The target is a bacterial DUF721 domain-containing protein.

Target sequence: MKRPYELGTVINKVLRDLHIEKKVYQSQALVVWNEAVGEKISKISKPERVVNGKLFVRVDSPGWRIELIHLKGSIIKRLNTRIGVDAITDIIFI

Starting minibinder sequence: SLNFLIKIAVENFVNAVVDYRHDKDYAEKTGDYKYLVEALKELIFATENTIYVYELKPEKERTEFEKKIIKSLKLLRIVAKEDLEEAKEKLKNQ

All structures and outcomes below were computed by a predictive model rather than measured, and real binding may differ.

## Mutant 1: D19->Q

D19, in the binder's first helix, only grazed target V31. Carrying D19->Q, the binder was unchanged in predicted binding, and the starting design remained the current lead. Q19 made the same marginal contact, suggesting that the negative charge mattered little here.

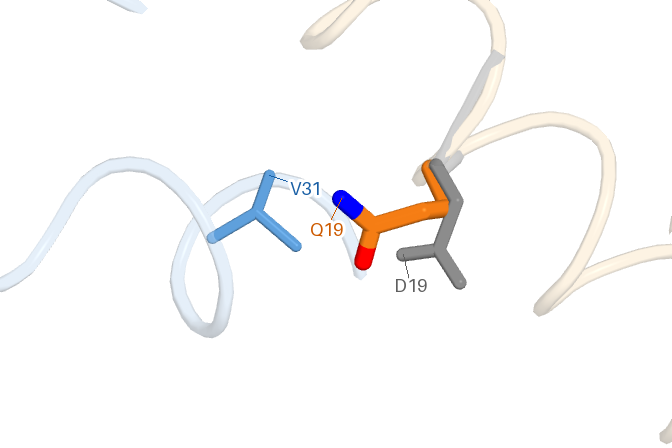
D19->Q beside target V31, with the old side chain in gray, the new one in orange and target residues in blue. Here and below, any dashes link polar atoms that lie close in one sampled model; the text counts only contacts that most of the models share.

## Mutant 2: V10->Y + V18->K

In helix 1, binder V10 rested against target I20, and binder V18 nestled among target V24, S27, Q28 and V31. With these mutations, predicted affinity fell steeply, and both were discarded. Y10 met target L18 instead, K18 found no stable partner, and binder V14 lost target K23 and V24 as the pose shifted. A long, charged lysine probably suited the valine's snug site poorly, although the bulky tyrosine may also have been responsible.

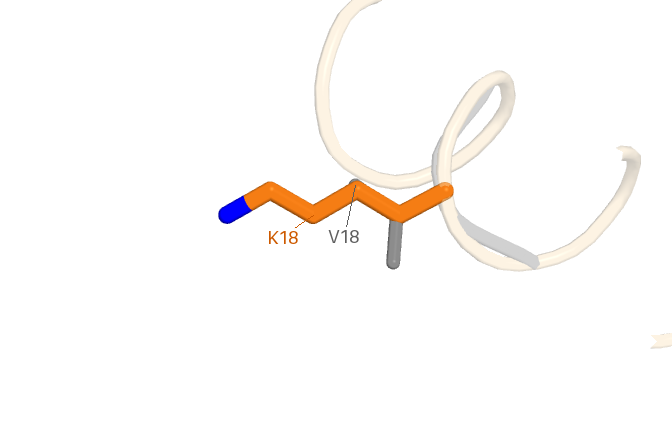
V18->K, with the old binder superimposed on the new pose and no target residue near enough to draw.

## Mutant 3: I78->K

Binder I78, in helix 3, had no lasting contact with the target. Carrying I78->K, the binder formed a stronger predicted interaction than the current lead, which it replaced. K78 also stayed clear of the target, so the contacts did not explain the gain. Lysine may simply have suited a solvent-facing position better.

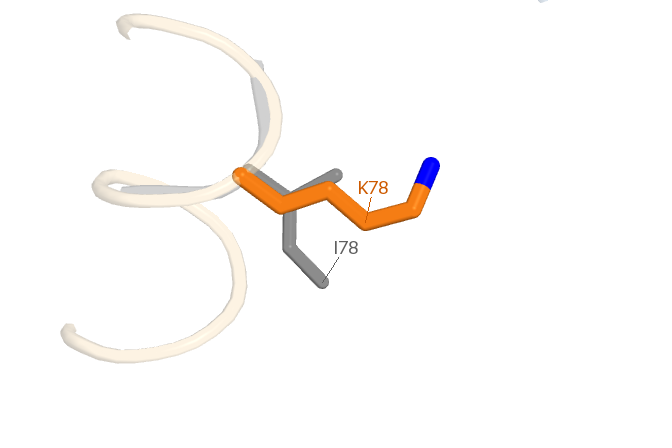
I78->K, with no target residue near enough to draw.

## Mutant 4: F13->L + Y54->F

Binder F13, in helix 1, lay against target V14 and I20, while Y54, in helix 2, brushed target L18. Predicted affinity following these mutations was about the same, and neither was kept. L13 only skimmed target V14 and L18, and binder L76 lost target L7, but F54 settled against target L18. Closer nonpolar contact at position 54 may have offset the smaller leucine, or both effects may have been minor.

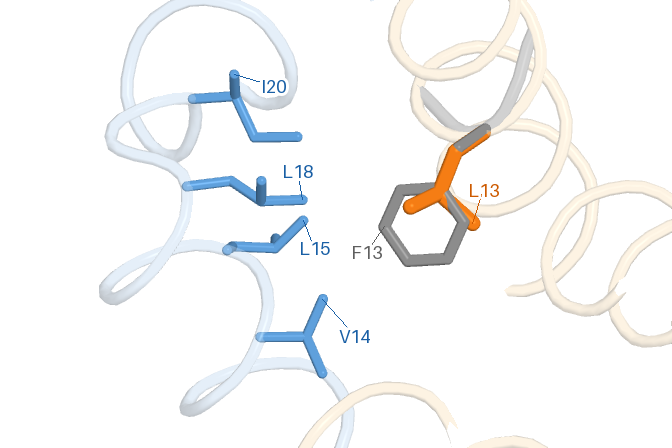
F13->L among target V14, L15, L18 and I20.

## Mutant 5: H22->Y + K29->R

In helix 1, binder H22 touched target V31 and hydrogen-bonded to target E35, whereas K29 had no regular partner. Of the current lead and this mutant, the better predicted binder was the mutant, and both mutations were carried forward alongside K78. Y22 preserved the histidine's interactions and also leaned against E35, while R29 formed a salt bridge with that glutamate. The larger ring and the arginine's guanidinium group plausibly both helped, but their contributions were not separated.

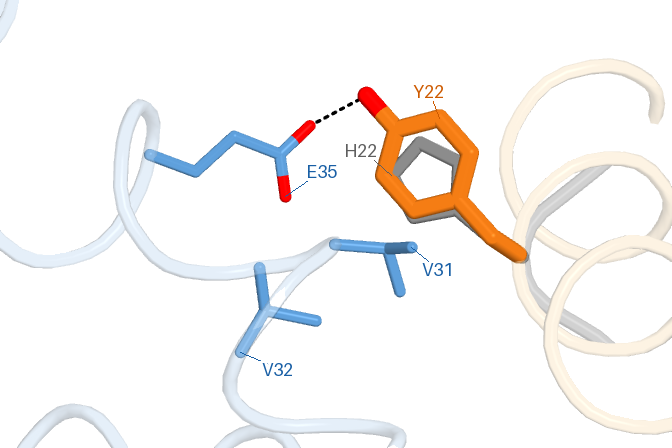
H22->Y beside target V31, V32 and E35.

## Mutant 6: Y22->N + I69->K

Binder Y22 engaged target V31 and E35, and I69, in helix 3, sat against target D17 and L18. Carrying both mutations, the binder was severely impaired in predicted binding, and the current lead stood. N22 no longer held the target, whereas K69 retained the isoleucine's partners. Binder V17 also lost target L15, and binder R21 its hydrogen bond to target Q28. Asparagine probably lacked the reach and surface of histidine or tyrosine, though a charge beside target L18 could have added to the cost.

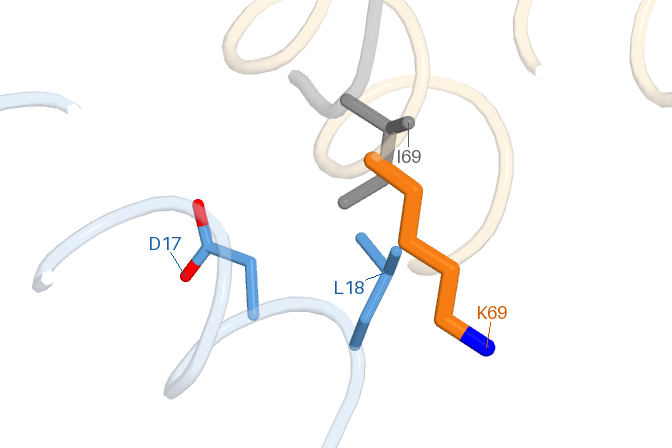
I69->K beside target D17 and L18.

## Mutant 7: K68->E

Binder K68, in helix 3, formed a salt bridge with target D17 but lay near the like-charged target K13. When the binder was modified through K68->E, its predicted affinity held steady, and lysine was retained. E68 paired with K13 and now lay near the like-charged D17. The reversal apparently exchanged one balance of attraction and repulsion for another.

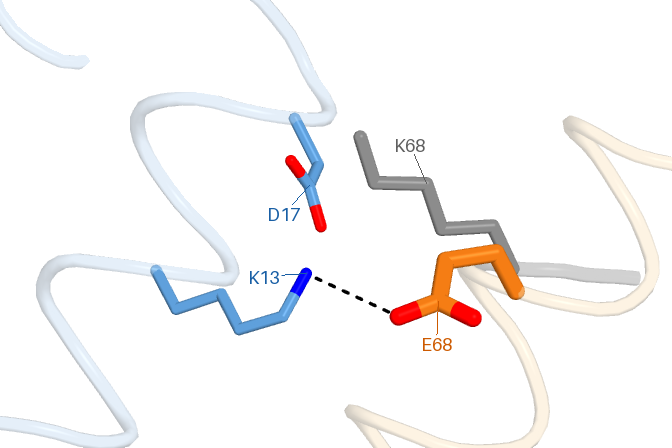
K68->E beside target K13 and D17.

## Mutant 8: S72->P + E82->Q

In helix 3, binder S72 hydrogen-bonded to target D17, and E82 formed a salt bridge with target R3. Carrying these mutations, the binder formed a predicted interaction roughly matching that of the current lead, and neither was adopted. P72 rested against target K13, and Q82 touched R3 without a charge pair. Binder I69 lost target D17, while Y54 gained target L18. The original polar bonds appeared dispensable, perhaps because binder D83 and E86 could still pair with R3.

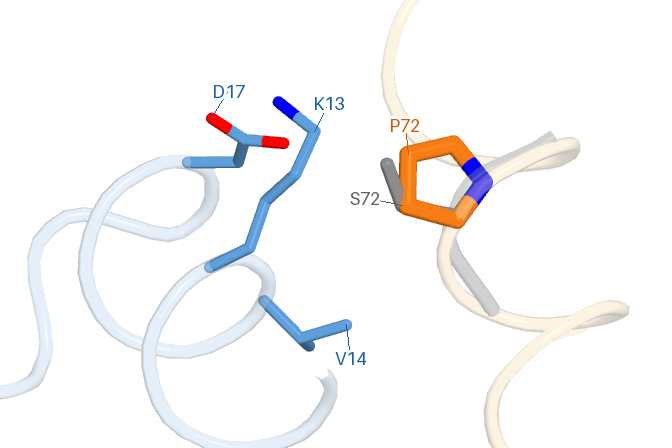
S72->P beside target K13, V14 and D17.

## Mutant 9: V14->I + K68->E

Binder V14, in helix 1, fitted against target I20, K23 and V24, while binder K68 paired with target D17. Computed affinity following the two mutations was essentially unchanged, so the current lead stayed. I14 kept the valine's partners, and E68 again bridged to target K13. Because K68->E alone had been neutral, the site seemed to accept a slightly larger branched side chain without benefiting from it.

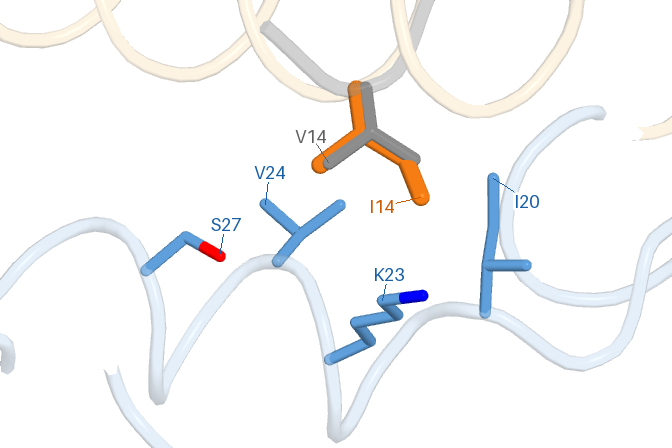
V14->I among target I20, K23, V24 and S27.

## Mutant 10: K7->A

Binder K7, early in helix 1, made no persistent target contact. Of the current lead and the K7->A mutant, the current lead was by far the better predicted binder and was kept. A7 made no contact either, although binder F13 lost target I20. The contacts did not account for so large a drop, and an indirect role for the lysine remained conjecture.

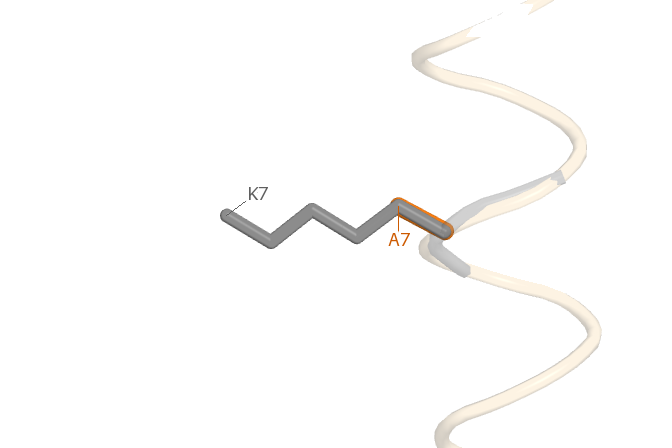
K7->A, with no target residue near enough to draw.

## Mutant 11: L91->Y

Binder L91, near the end of helix 3, did not engage the target. Carrying L91->Y, the binder was about level with the current lead in modelled binding, and the mutation was dropped. Y91 likewise stayed off the interface, which probably left its ring nothing to contribute.

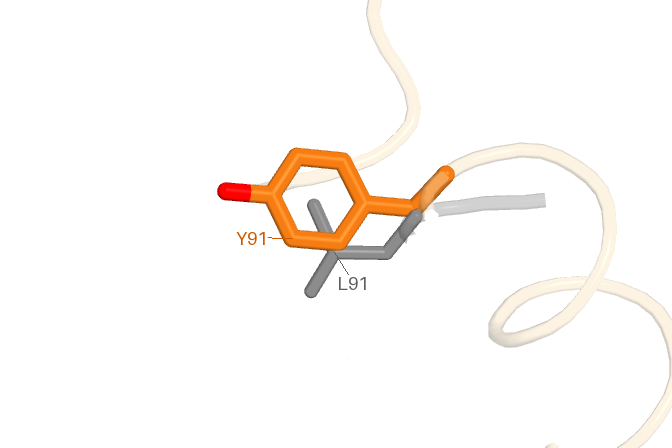
L91->Y, with no target residue near enough to draw.

## Mutant 12: F13->L + Y35->K

In the current lead, binder F13 touched target V14, L18 and I20, while Y35, in helix 2, had no consistent partner. With these mutations, predicted affinity held steady, and neither was retained. L13 made only glancing contact with target V14 and L18, and K35 stayed off the interface. Binder L76 lost target L7 and I11, while Y54 gained target L18. Leucine may have preserved enough nonpolar surface to stand in for the ring.

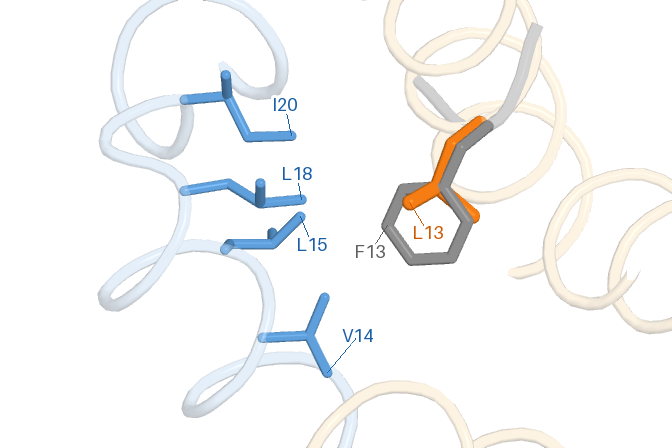
F13->L among target V14, L15, L18 and I20.

## Mutant 13: N15->P + K68->E

Binder N15, in helix 1, had no stable target contact, and binder K68 paired with target D17. Carrying both mutations, the binder formed a predicted interaction comparable to that of the current lead, which stayed in place. Neither new residue held the target. Binder F13 exchanged target I20 for L15, and binder V10 and Y54 gained target L18. A charge pair at position 68 thus seemed unnecessary, though the contacts did not explain why proline, which usually disrupts helices, was tolerated.

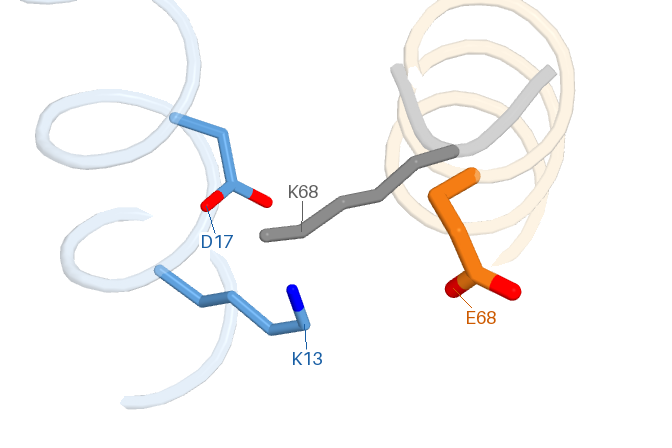
K68->E beside target K13 and D17.

## Mutant 14: E61->D

Binder E61 lay in a loop and did not engage the target. Predicted affinity following E61->D was unchanged, and glutamate was kept. D61 also had no partner, and shortening a side chain away from the interface while keeping its charge presumably altered little.

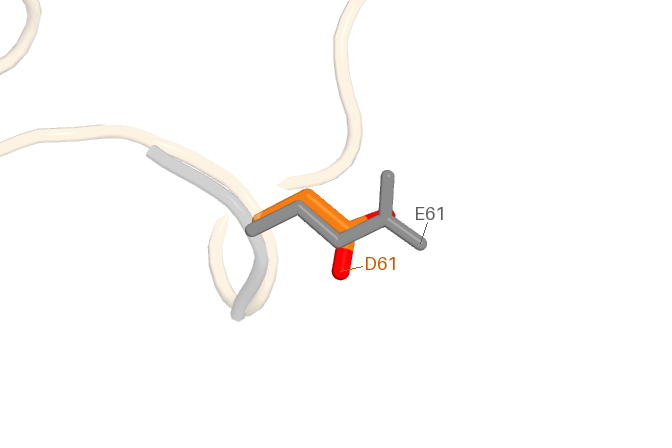
E61->D, with no target residue near enough to draw.

## Mutant 15: F13->L

Binder F13, which contacted target V14, L18 and I20, was here mutated alone. Of the current lead and the F13->L mutant, neither was clearly the better predicted binder, so phenylalanine stayed. L13 again only grazed target V14 and L18. Binder L76 lost target L7 and I11, and S72 gained a hydrogen bond to target K13. The aromatic ring therefore appeared nonessential even without an accompanying mutation.

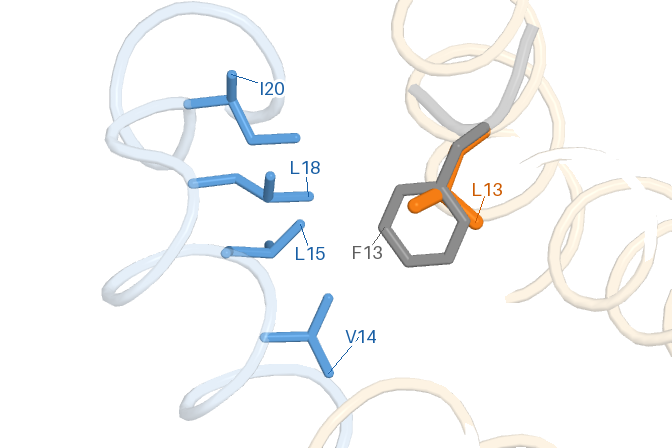
F13->L among target V14, L15, L18 and I20.

## Mutant 16: V14->E + L76->Y

Binder V14 lay against target I20, K23 and V24, and L76, in helix 3, was seated among target L7, V10, I11 and V14. Carrying these mutations, the binder was greatly impaired in predicted binding, and both were rejected. It could not be placed reliably on the target, so no new contacts could be assigned. A charge at a site that had accepted valine and isoleucine, or a bulky ring in the leucine's place, could each have disrupted the fit.

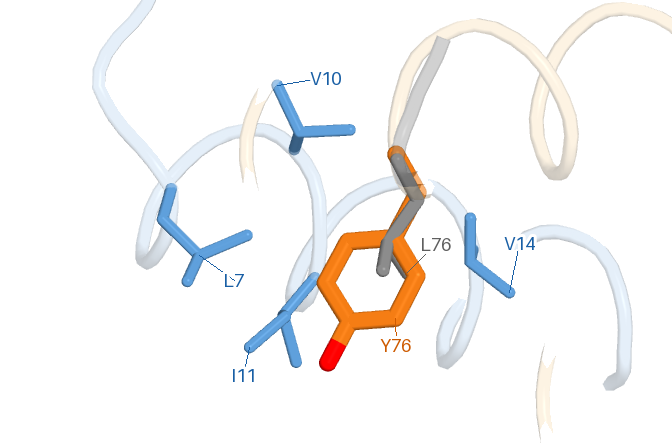
L76->Y beside target L7, V10, I11 and V14, with the mutant superimposed on the earlier design's pose.

## Mutant 17: L76->W

Binder L76 occupied the nonpolar patch formed by target L7, V10, I11 and V14. When the binder was modified through L76->W alone, its predicted affinity fell sharply, and leucine was kept. The binding arrangement was again too uncertain to yield contacts. Tryptophan was probably too large for the site despite being hydrophobic, an inference also consistent with the tyrosine-containing mutant.

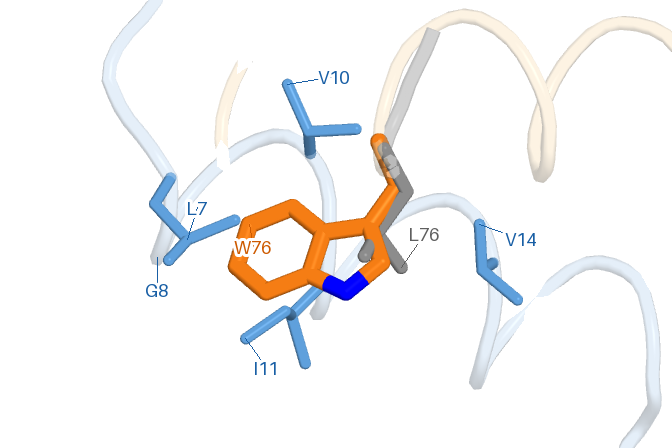
L76->W beside target L7, G8, V10, I11 and V14, with the mutant superimposed on the earlier design's pose.

## Mutant 18: L75->N

Binder L75, in helix 3, rested against target Y5 and V10. Carrying L75->N, the binder formed a predicted interaction about as strong as that of the current lead, and the mutation was not adopted. N75 kept only a faint contact with target V10. Position 75 probably lay at the rim of the nonpolar patch, where a polar side chain cost little.

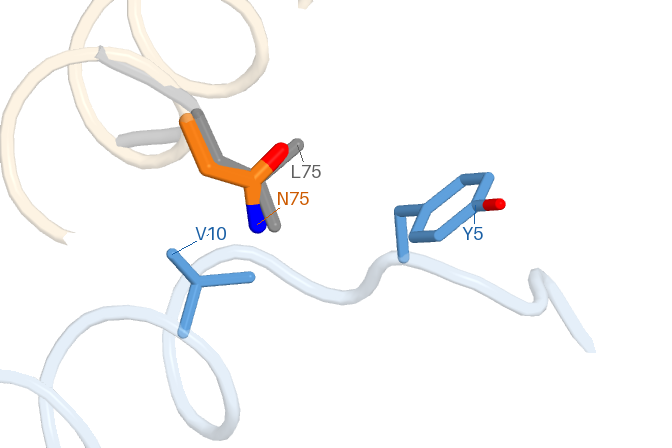
L75->N beside target Y5 and V10.

## Final design and target preferences

The best design was mutant 5, which carried H22->Y + K29->R + I78->K. It had a confidently modelled interface and better predicted binding than the starting design.

Final sequence: SLNFLIKIAVENFVNAVVDYRYDKDYAERTGDYKYLVEALKELIFATENTIYVYELKPEKERTEFEKKIIKSLKLLRKVAKEDLEEAKEKLKNQ

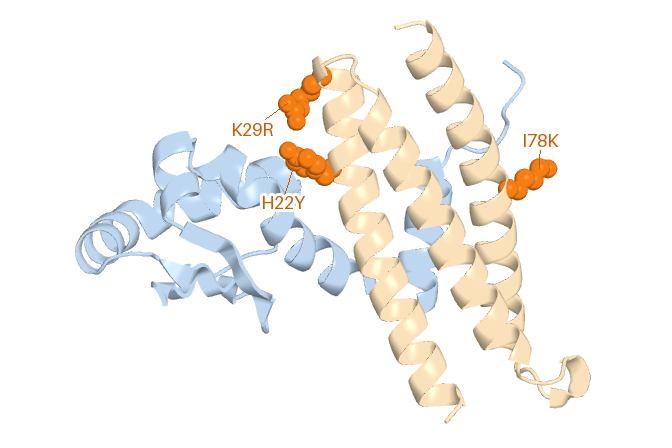
The final complex, with the target in pale blue, the binder in pale orange and side chains that differ from the start as orange spheres.

The predictions favored a largely nonpolar interface carried by binder helices 1 and 3. Leucine suited binder position 76, against target L7, V10, I11 and V14, and valine or isoleucine suited position 14, against target I20, K23 and V24. Valines at binder positions 10 and 18 were best retained, although they were only tested together. Position 13 accepted phenylalanine or leucine. Binder V17, Y20, V79 and A80 added nonpolar contact but were never varied.

Among polar interactions, the predictions favored binder Y22 together with R29, both engaging target E35. Binder R21 hydrogen-bonded to target N12 and Q28, and D83 and E86 paired with target R3, though none was tested. Positions 68, 72, 75 and 82 tolerated the loss of their original contacts. Off the interface, lysine was preferred to isoleucine at position 78 and strongly preferred to alanine at position 7, for reasons the contacts did not reveal.

The clearest feature to avoid at the interface was a large aromatic ring at binder position 76. The predictions also disfavored charge at positions 14, 18 and 69, tyrosine at position 10 and asparagine at position 22, but each of these appeared only in a double mutant and could not be blamed individually.